The target is a transcriptional regulator, the AbiEi antitoxin of a type IV toxin-antitoxin system; the sequence below may be one domain of it. The binder is a nanobody. In both chains, residues are numbered sequentially from the first one shown.

Target sequence: MLDEAREGNMVCIRRGVYAKADQLADAMIDLNLVVPSGILCYFSAWNVHELTTSLPQSYHVAVKRGRKIVLPTYPLIELHHITDDLFEIGLEERLVSNYKIRIYDVERCVCDAVKYRNKIGQDVCAEIVKNYLSRPTRDISKLMDYANKLRVLSIIKKYLEIQL

Starting nanobody: EVQLVESGGGLVQAGGSLRLSCAASGFTISRYIMYWYRQAPGKEREWVAAISSGGSTLYADSVKGRFTISRDNSKNTVYLQMNSLKPEDTAVYYCNVNIPKYFLTDESYWGQGTQVTVSS

Folding the sequences together gives this model.
Amino acid sequence: MLDEAREGNMVCIRRGVYAKADQLADAMIDLNLVVPSGILCYFSAWNVHELTTSLPQSYHVAVKRGRKIVLPTYPLIELHHITDDLFEIGLEERLVSNYKIRIYDVERCVCDAVKYRNKIGQDVCAEIVKNYLSRPTRDISKLMDYANKLRVLSIIKKYLEIQL
Amino acid sequence: EVQLVESGGGLVQAGGSLRLSCAASGFTISRYIMYWYRQAPGKEREWVAAISSGGSTLYADSVKGRFTISRDNSKNTVYLQMNSLKPEDTAVYYCNVNIPKYFLTDESYWGQGTQVTVSS
Repeated sequence: MLDEAREGNMVCIRRGVYAKADQLADAMIDLNLVVPSGILCYFSAWNVHELTTSLPQSYHVAVKRGRKIVLPTYPLIELHHITDDLFEIGLEERLVSNYKIRIYDVERCVCDAVKYRNKIGQDVCAEIVKNYLSRPTRDISKLMDYANKLRVLSIIKKYLEIQL
Repeated sequence: EVQLVESGGGLVQAGGSLRLSCAASGFTISRYIMYWYRQAPGKEREWVAAISSGGSTLYADSVKGRFTISRDNSKNTVYLQMNSLKPEDTAVYYCNVNIPKYFLTDESYWGQGTQVTVSS
């Protein structure tokens, strides 16, 4: 029940009652057409993993550096160009309503939040780290490994000093 | 001057136990998270365990239930009790701490390491 006209994708916003999973699956179909092999990241991934209550105004999608993509007017997409050696760190695939969604896992999400803490705000970054550390499913070995590869290990350790 | 000196490594049969010590000087261990890392030949150094200033402990999944990190603040020493050792635990084990130096910069200090060899 998305609008079939150009502005019809805004009908989903006006209705406001669609389930998050259904809305995400529909958006990923559109994103896969525009951004093949893209990975949901930053505010979009933080929101899906419920790491923060901040709502994204656009879909944040990671692509390999050097990819040239012509973006449509809708859905609103913010591209993030990631170097090849870092691009697949923490990549997971989830099945939502029979569609595969490519997204960074929670440990990569924490590393990304720490890396961009000055842009997103230290309060948002601290919220993400605190939420992550409270989870029984946390994987600190994975976090430390990713943090080392993403060159944020010293900063991750600072957040551990504060929150533990 | 900050120094970390590991000891207690050696050769042990699979299923055996060892206790590693990390004697610290030049700082007070109770104020910082103390880390154990290990490095097998040809591999990257990997995190093993941590103990926070408040005494909370964290472990890599590969060692949970077998290794125990602890400390004795009166001796300024951190320990790693390693039980049910496996050949894949063979590595040089390092003690590590990060200490603030100036403003937002931290300096990472490492010991020289102690060799643990687990035979089949």

The structures and the binding outcomes described here all come from computer predictions; none of them has been measured.

## Trial 1: I33->F

Swapping I33 for phenylalanine makes a far poorer predicted binder than the starting design, so the start remains the running best. I33 sits in CDR1, where its side chain packs against the target's E161 and its backbone hydrogen-bonds to the same residue. With F33, the model no longer settles on a reliable placement, so there are no new contacts to compare. A likely reason is bulk: phenylalanine puts a large, rigid ring where a slimmer aliphatic side chain had fitted.

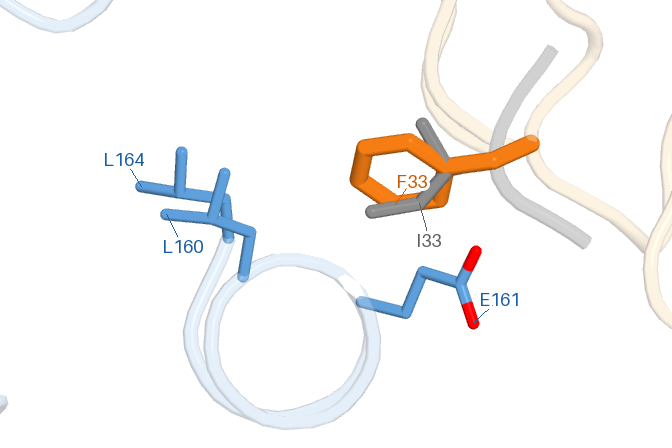
I33->F in close-up, with the old side chain in gray, the new one in orange and the target's L160, E161 and L164 in blue. Each close-up shows one of several predicted models, with close polar atoms joined by dashes; the description keeps to bonds found in a majority of the models.

## Trial 2: Y35->P

Y35, also in CDR1, becomes proline, and the mutant is predicted to bind far more weakly than the running best, which is still the start. The original tyrosine lies against the target's M144 and the long side chain of K157, a broad aromatic surface covering both. Proline is small, has no aromatic ring and restricts the backbone. The loss of that ring probably matters here, though the prediction gives no dependable pose from which to read what P35 does.

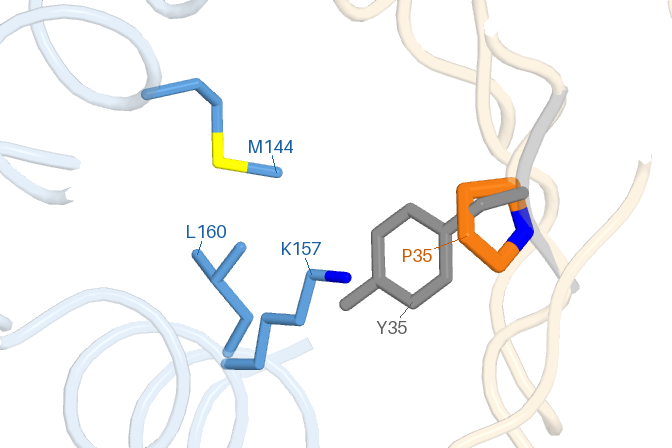
Y35->P laid onto the earlier design's pose, with the target's M144, K157 and L160.

## Trial 3: Y35->F + N98->F

Two swaps arrive together, one in CDR1 and one in CDR3. The double mutant is a poorer predicted binder than the start, which stays in place. Before the change, Y35 packs on the target's M144 and K157, while N98 makes only marginal contact with K157 and E161. F35 keeps the aromatic ring and drops the hydroxyl; F98 replaces a small polar side chain with a large greasy one. The second change may be the harder one to accommodate beside charged residues, but the pair was not separated and the pose is uncertain, so neither swap can be blamed.

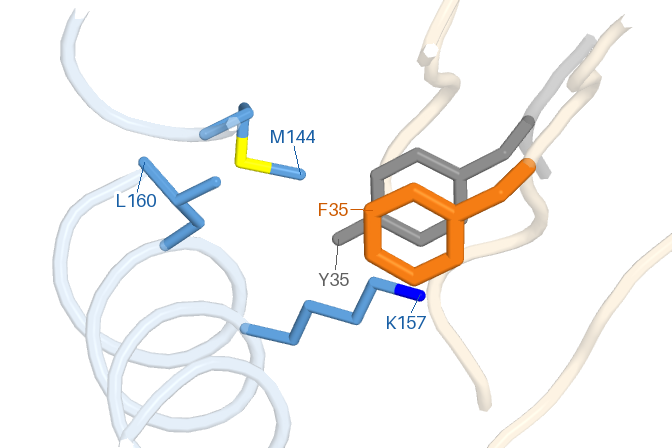
Y35->F in close-up, with the target's M144, K157 and L160.

## Trial 4: Y32->H

Histidine replaces Y32 in CDR1, and the mutant is predicted to bind more tightly than the start. It becomes the running best, and H32 is carried forward. The old tyrosine only grazes the target's E161, whereas the new histidine hydrogen-bonds to it. That suits the site: histidine is polar and can carry a positive charge, a sensible partner for an acidic residue. Elsewhere, the side chain of S52 in CDR2 picks up a hydrogen bond to the backbone of L164, the last residue of the target chain.

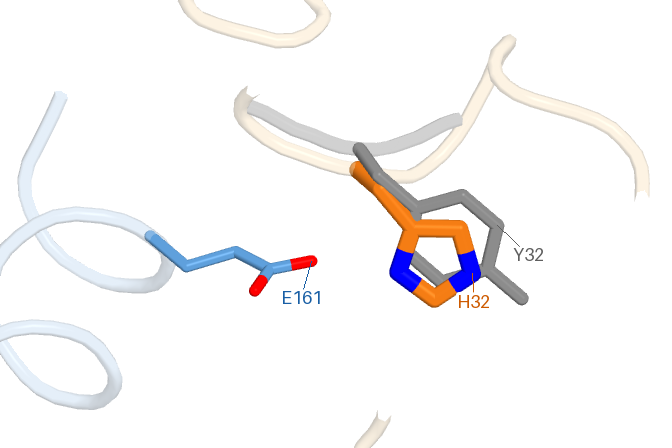
Y32->H in close-up, with the target's E161.

## Trial 5: Y35->W + N98->R

Now the running best, with H32 in place, takes tryptophan at 35 and arginine at 98. The result is a far poorer predicted binder, and the running best is unchanged. Y35 had been packing on M144 and K157 of the target, and N98 had been lightly touching S154, K157 and E161. Tryptophan is larger than tyrosine, and arginine brings positive charge close to a lysine, so either could plausibly disturb the fit. The two effects cannot be told apart, and the model offers no trustworthy position for either new side chain.

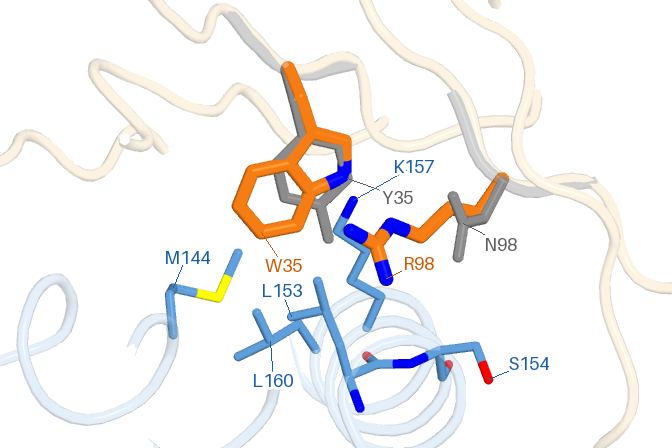
Y35->W and N98->R laid onto the earlier design's pose, with the target's M144, L153, S154, K157 and L160.

## Trial 6: I33->M

Position 33 is revisited, this time with methionine, and the mutant is a better predicted binder than the running best. It takes over that role, so M33 joins H32. In the previous design I33 packs on the target's E161; M33 covers E161 and reaches L160 as well. Methionine is long, flexible and greasy, which probably lets it add contact with a leucine without the rigid bulk of phenylalanine. There is a small cost: Y37, in the framework, no longer packs on K157.

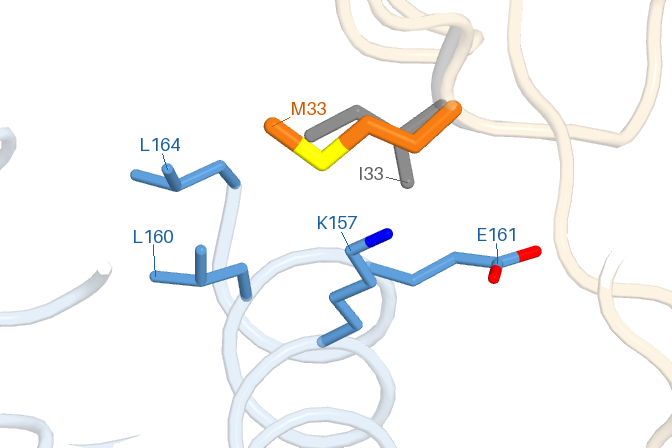
I33->M in close-up, with the target's K157, L160, E161 and L164.

## Trial 7: D106->S

D106 in CDR3 is swapped for serine, and the mutant is predicted to bind more weakly than the running best, which keeps its aspartate. D106 forms a salt bridge with the target's K158. Serine is shorter and uncharged, and S106 makes no lasting contact with the target. Losing the attraction between opposite charges is the natural explanation in this version of the design.

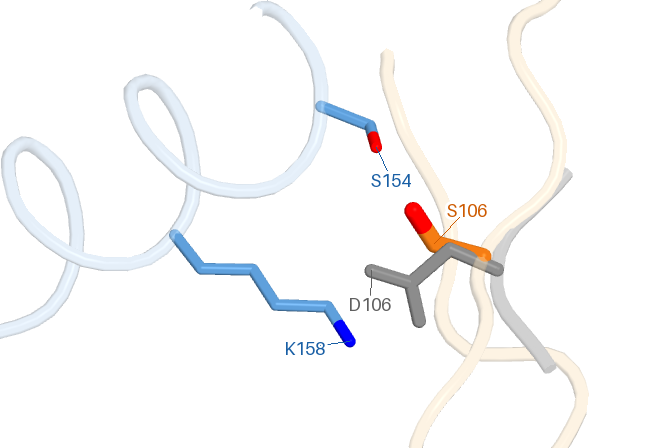
D106->S in close-up, with the target's S154 and K158.

## Trial 8: R31->Q + L58->V

This mutant pairs a CDR1 swap with a CDR2 swap, and it is predicted to bind far more weakly than the running best, which stands. R31 has only a fleeting contact with the target's E161. L58 is more deeply involved, packing on I140 and L164. Valine is still greasy but shorter than leucine, so it may fill that hydrophobic spot less well. Glutamine also removes a positive charge near E161. With both changed at once and no reliable pose, the share of each remains open.

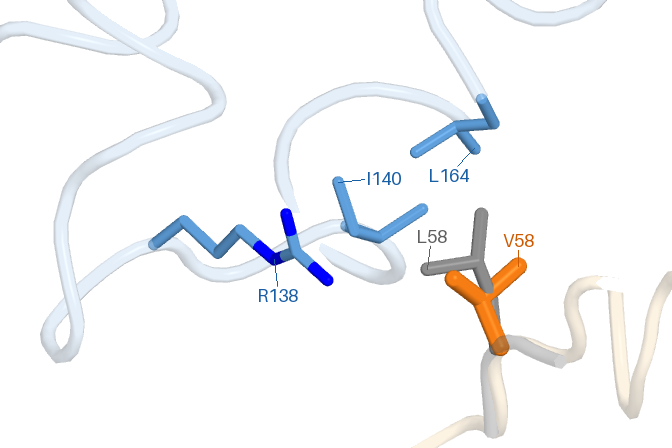
L58->V in close-up, with the target's R138, I140 and L164.

## Trial 9: S56->R + N98->D

Arginine goes in at 56 in CDR2 and aspartate at 98 in CDR3, and the mutant scarcely differs from the running best in predicted binding. The running best is kept. S56 had hydrogen-bonded through its side chain to the backbone of the target's L164; R56 packs on L164 instead. N98, formerly at the edge of S154 and K157, becomes D98, which packs on K157 and forms a salt bridge with it. One contact is exchanged and another gained, yet the contacts do not explain why the total stays level.

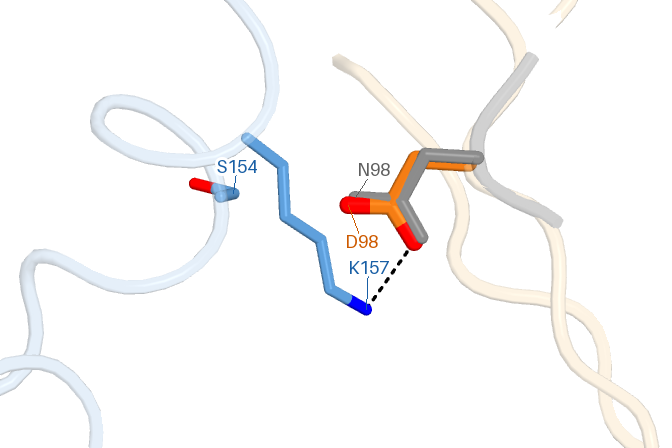
N98->D in close-up, with the target's S154 and K157.

## Trial 10: R31->K

Lysine in place of R31 leaves predicted binding essentially level, and the running best carries on with arginine. Both side chains merely brush the target's E161. They also share a positive charge, so a swap between them at this lightly used CDR1 position would be expected to change little.

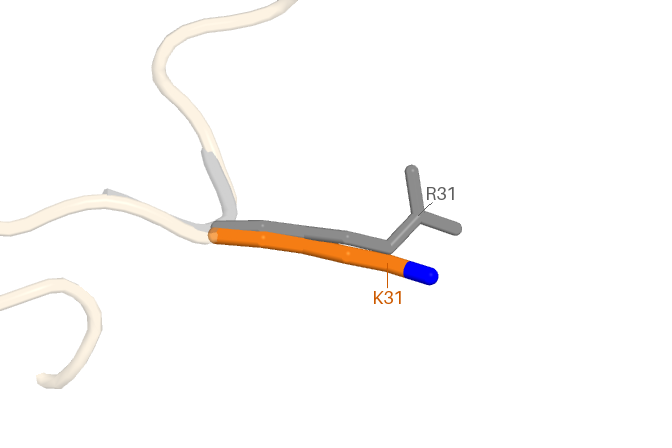
R31->K in close-up, with no target residue near enough to be drawn.

## Trial 11: G54->R + L104->G

G54 in CDR2 becomes arginine while L104 in CDR3 becomes glycine, and the double mutant is a better predicted binder than the running best. Both swaps are carried forward. Neither original residue has a steady contact with the target. R54 now hydrogen-bonds through its side chain to the backbone of E161, I162 and L164, and the backbone of G104 hydrogen-bonds to K158. A long, polar arginine is well equipped to reach exposed backbone, and glycine's lack of a side chain may let the loop come close. The gain belongs to the pair, since neither swap was tried alone.

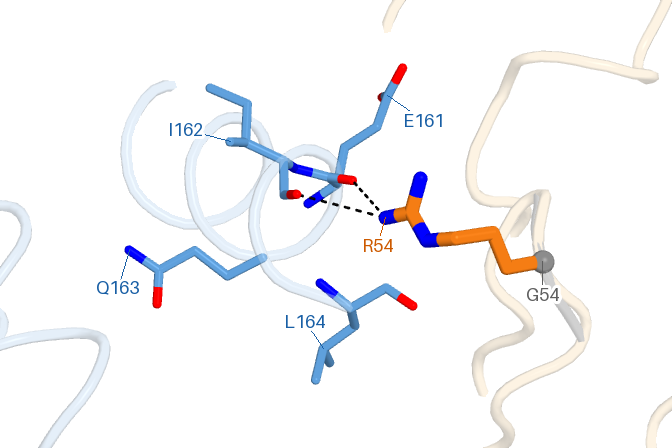
G54->R in close-up, with the target's E161, I162, Q163 and L164.

## Trial 12: N98->D

Aspartate at 98 returns, this time by itself and on the improved design. Predicted binding is about the same, so N98 stays in the running best. The asparagine lightly touches the target's S154, K157 and E161; the aspartate packs on K157 and forms a salt bridge with it. Opposite charges should attract, but the added contact brings no predicted benefit. One possible offset is that the new negative charge also lies near E161.

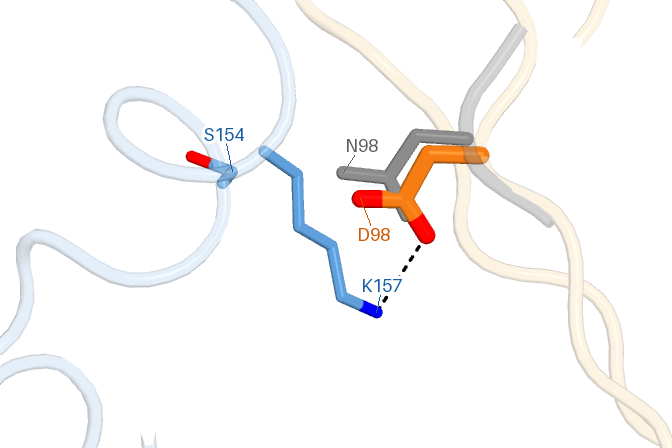
N98->D in close-up on the improved design, with the target's S154 and K157.

## Trial 13: L58->A

L58 is cut back to alanine with nothing else altered, and the mutant is a far poorer predicted binder. The running best keeps its leucine. L58 packs on both I140 and L164 of the target, whereas A58 still meets I140 but loses L164. The small side chain probably leaves the greasy contact underfilled.

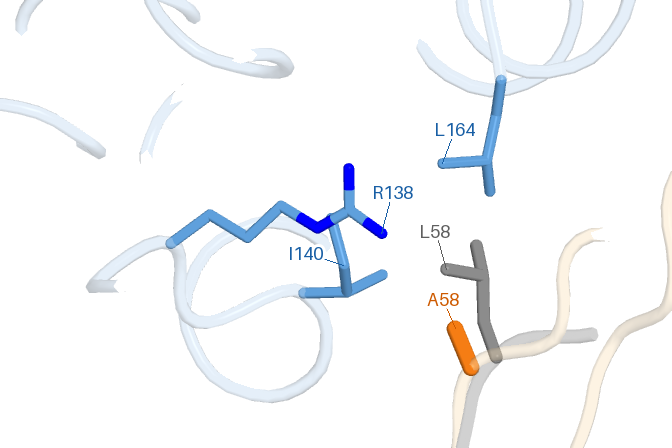
L58->A in close-up, with the target's R138, I140 and L164.

## Trial 14: D106->S

The serine swap at 106 is repeated on the newer design, and here predicted binding hardly moves. The running best is retained. D106 again gives up its salt bridge with the target's K158, and S106 has only slight contact with S154 and K158. The earlier version of this swap was predicted to be worse; perhaps the contacts added since then, including the one from G104 to K158, make the design less dependent on this charge pair.

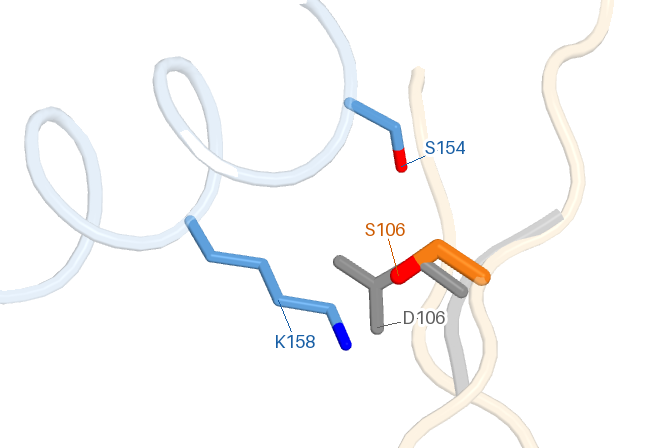
D106->S in close-up on the newer design, with the target's S154 and K158.

## Trial 15: R31->M + N98->R

Methionine at 31 and arginine at 98 together give a mutant predicted to bind far more weakly, and the running best holds. M31 touches E161 as lightly as R31 did. R98 leaves its light contacts with S154 and K157, packs on K158 and forms a salt bridge with E161, while the whole binder shifts on the target. Arginine gains an acidic partner but also crowds positive charge against lysine, which may be part of the problem. The pairing prevents a firm verdict.

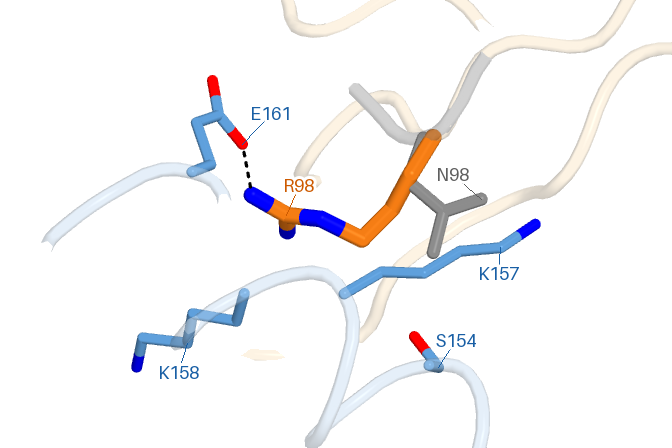
N98->R in close-up, with the target's S154, K157, K158 and E161.

## Trial 16: R31->H + L58->P

Histidine at 31 and proline at 58 make a far poorer predicted binder than the running best, which is left unchanged. H31 loses the faint contact with E161. P58 still packs on the target's I140 and L164, but the side chains of R54 and S56 both lose their hydrogen bonds to the backbone of L164. Proline's rigid ring may disturb CDR2 around it, although the histidine swap came along too.

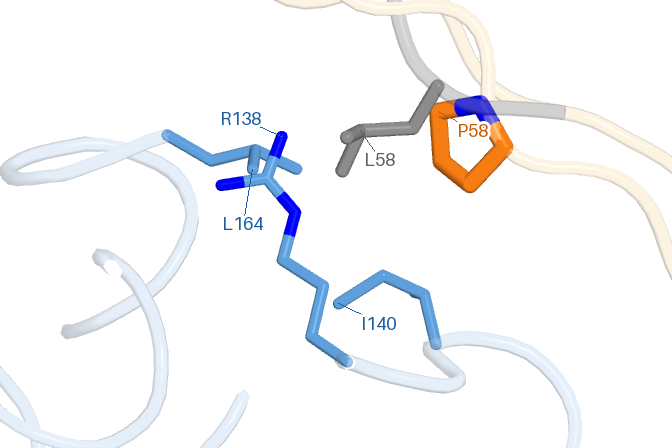
L58->P in close-up, with the target's R138, I140 and L164.

## The final design

The overall best is the design from trial 11, carrying Y32->H, I33->M, G54->R and L104->G. It is predicted to bind far more tightly than the start.

Final nanobody: EVQLVESGGGLVQAGGSLRLSCAASGFTISRHMMYWYRQAPGKEREWVAAISSRGSTLYADSVKGRFTISRDNSKNTVYLQMNSLKPEDTAVYYCNVNIPKYFGTDESYWGQGTQVTVSS

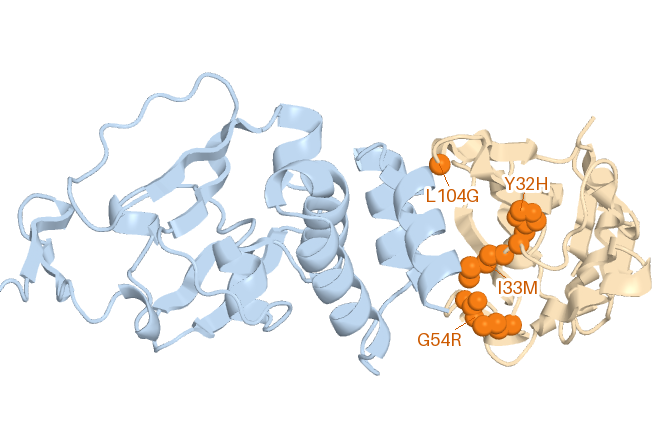
The whole final complex, with the target in pale blue, the binder in pale orange and the side chains that differ from the start as orange spheres.

## What this target wants from a binder

The predictions favor a binder that combines greasy packing with well-placed polar contacts along the target's last helix and its end. L58 is the clearest anchor: it needs a full-sized, flexible greasy side chain against I140 and L164. Alanine alone is far worse, and valine and proline fail in company. Position 33 favors slim, flexible methionine over L160 and E161, and disfavors phenylalanine.

Y35 is best left as tyrosine against M144 and K157. Proline alone is far worse there; phenylalanine and tryptophan also did badly, but only alongside changes at 98. At 32, histidine suits acidic E161. In CDR2, arginine at 54 can hold the exposed backbone near L164, though its benefit was seen only together with glycine at 104.

Other positions are more forgiving. Lysine can stand in for R31, and N98 tolerates aspartate without gaining from it. Arginine or phenylalanine at 98 is a risk, though never tested alone. An acidic residue at 106 can pair with K158, but its value depends on the rest of the design. The broader caution is that a new salt bridge does not by itself promise tighter predicted binding, while losing a well-packed greasy contact can be costly.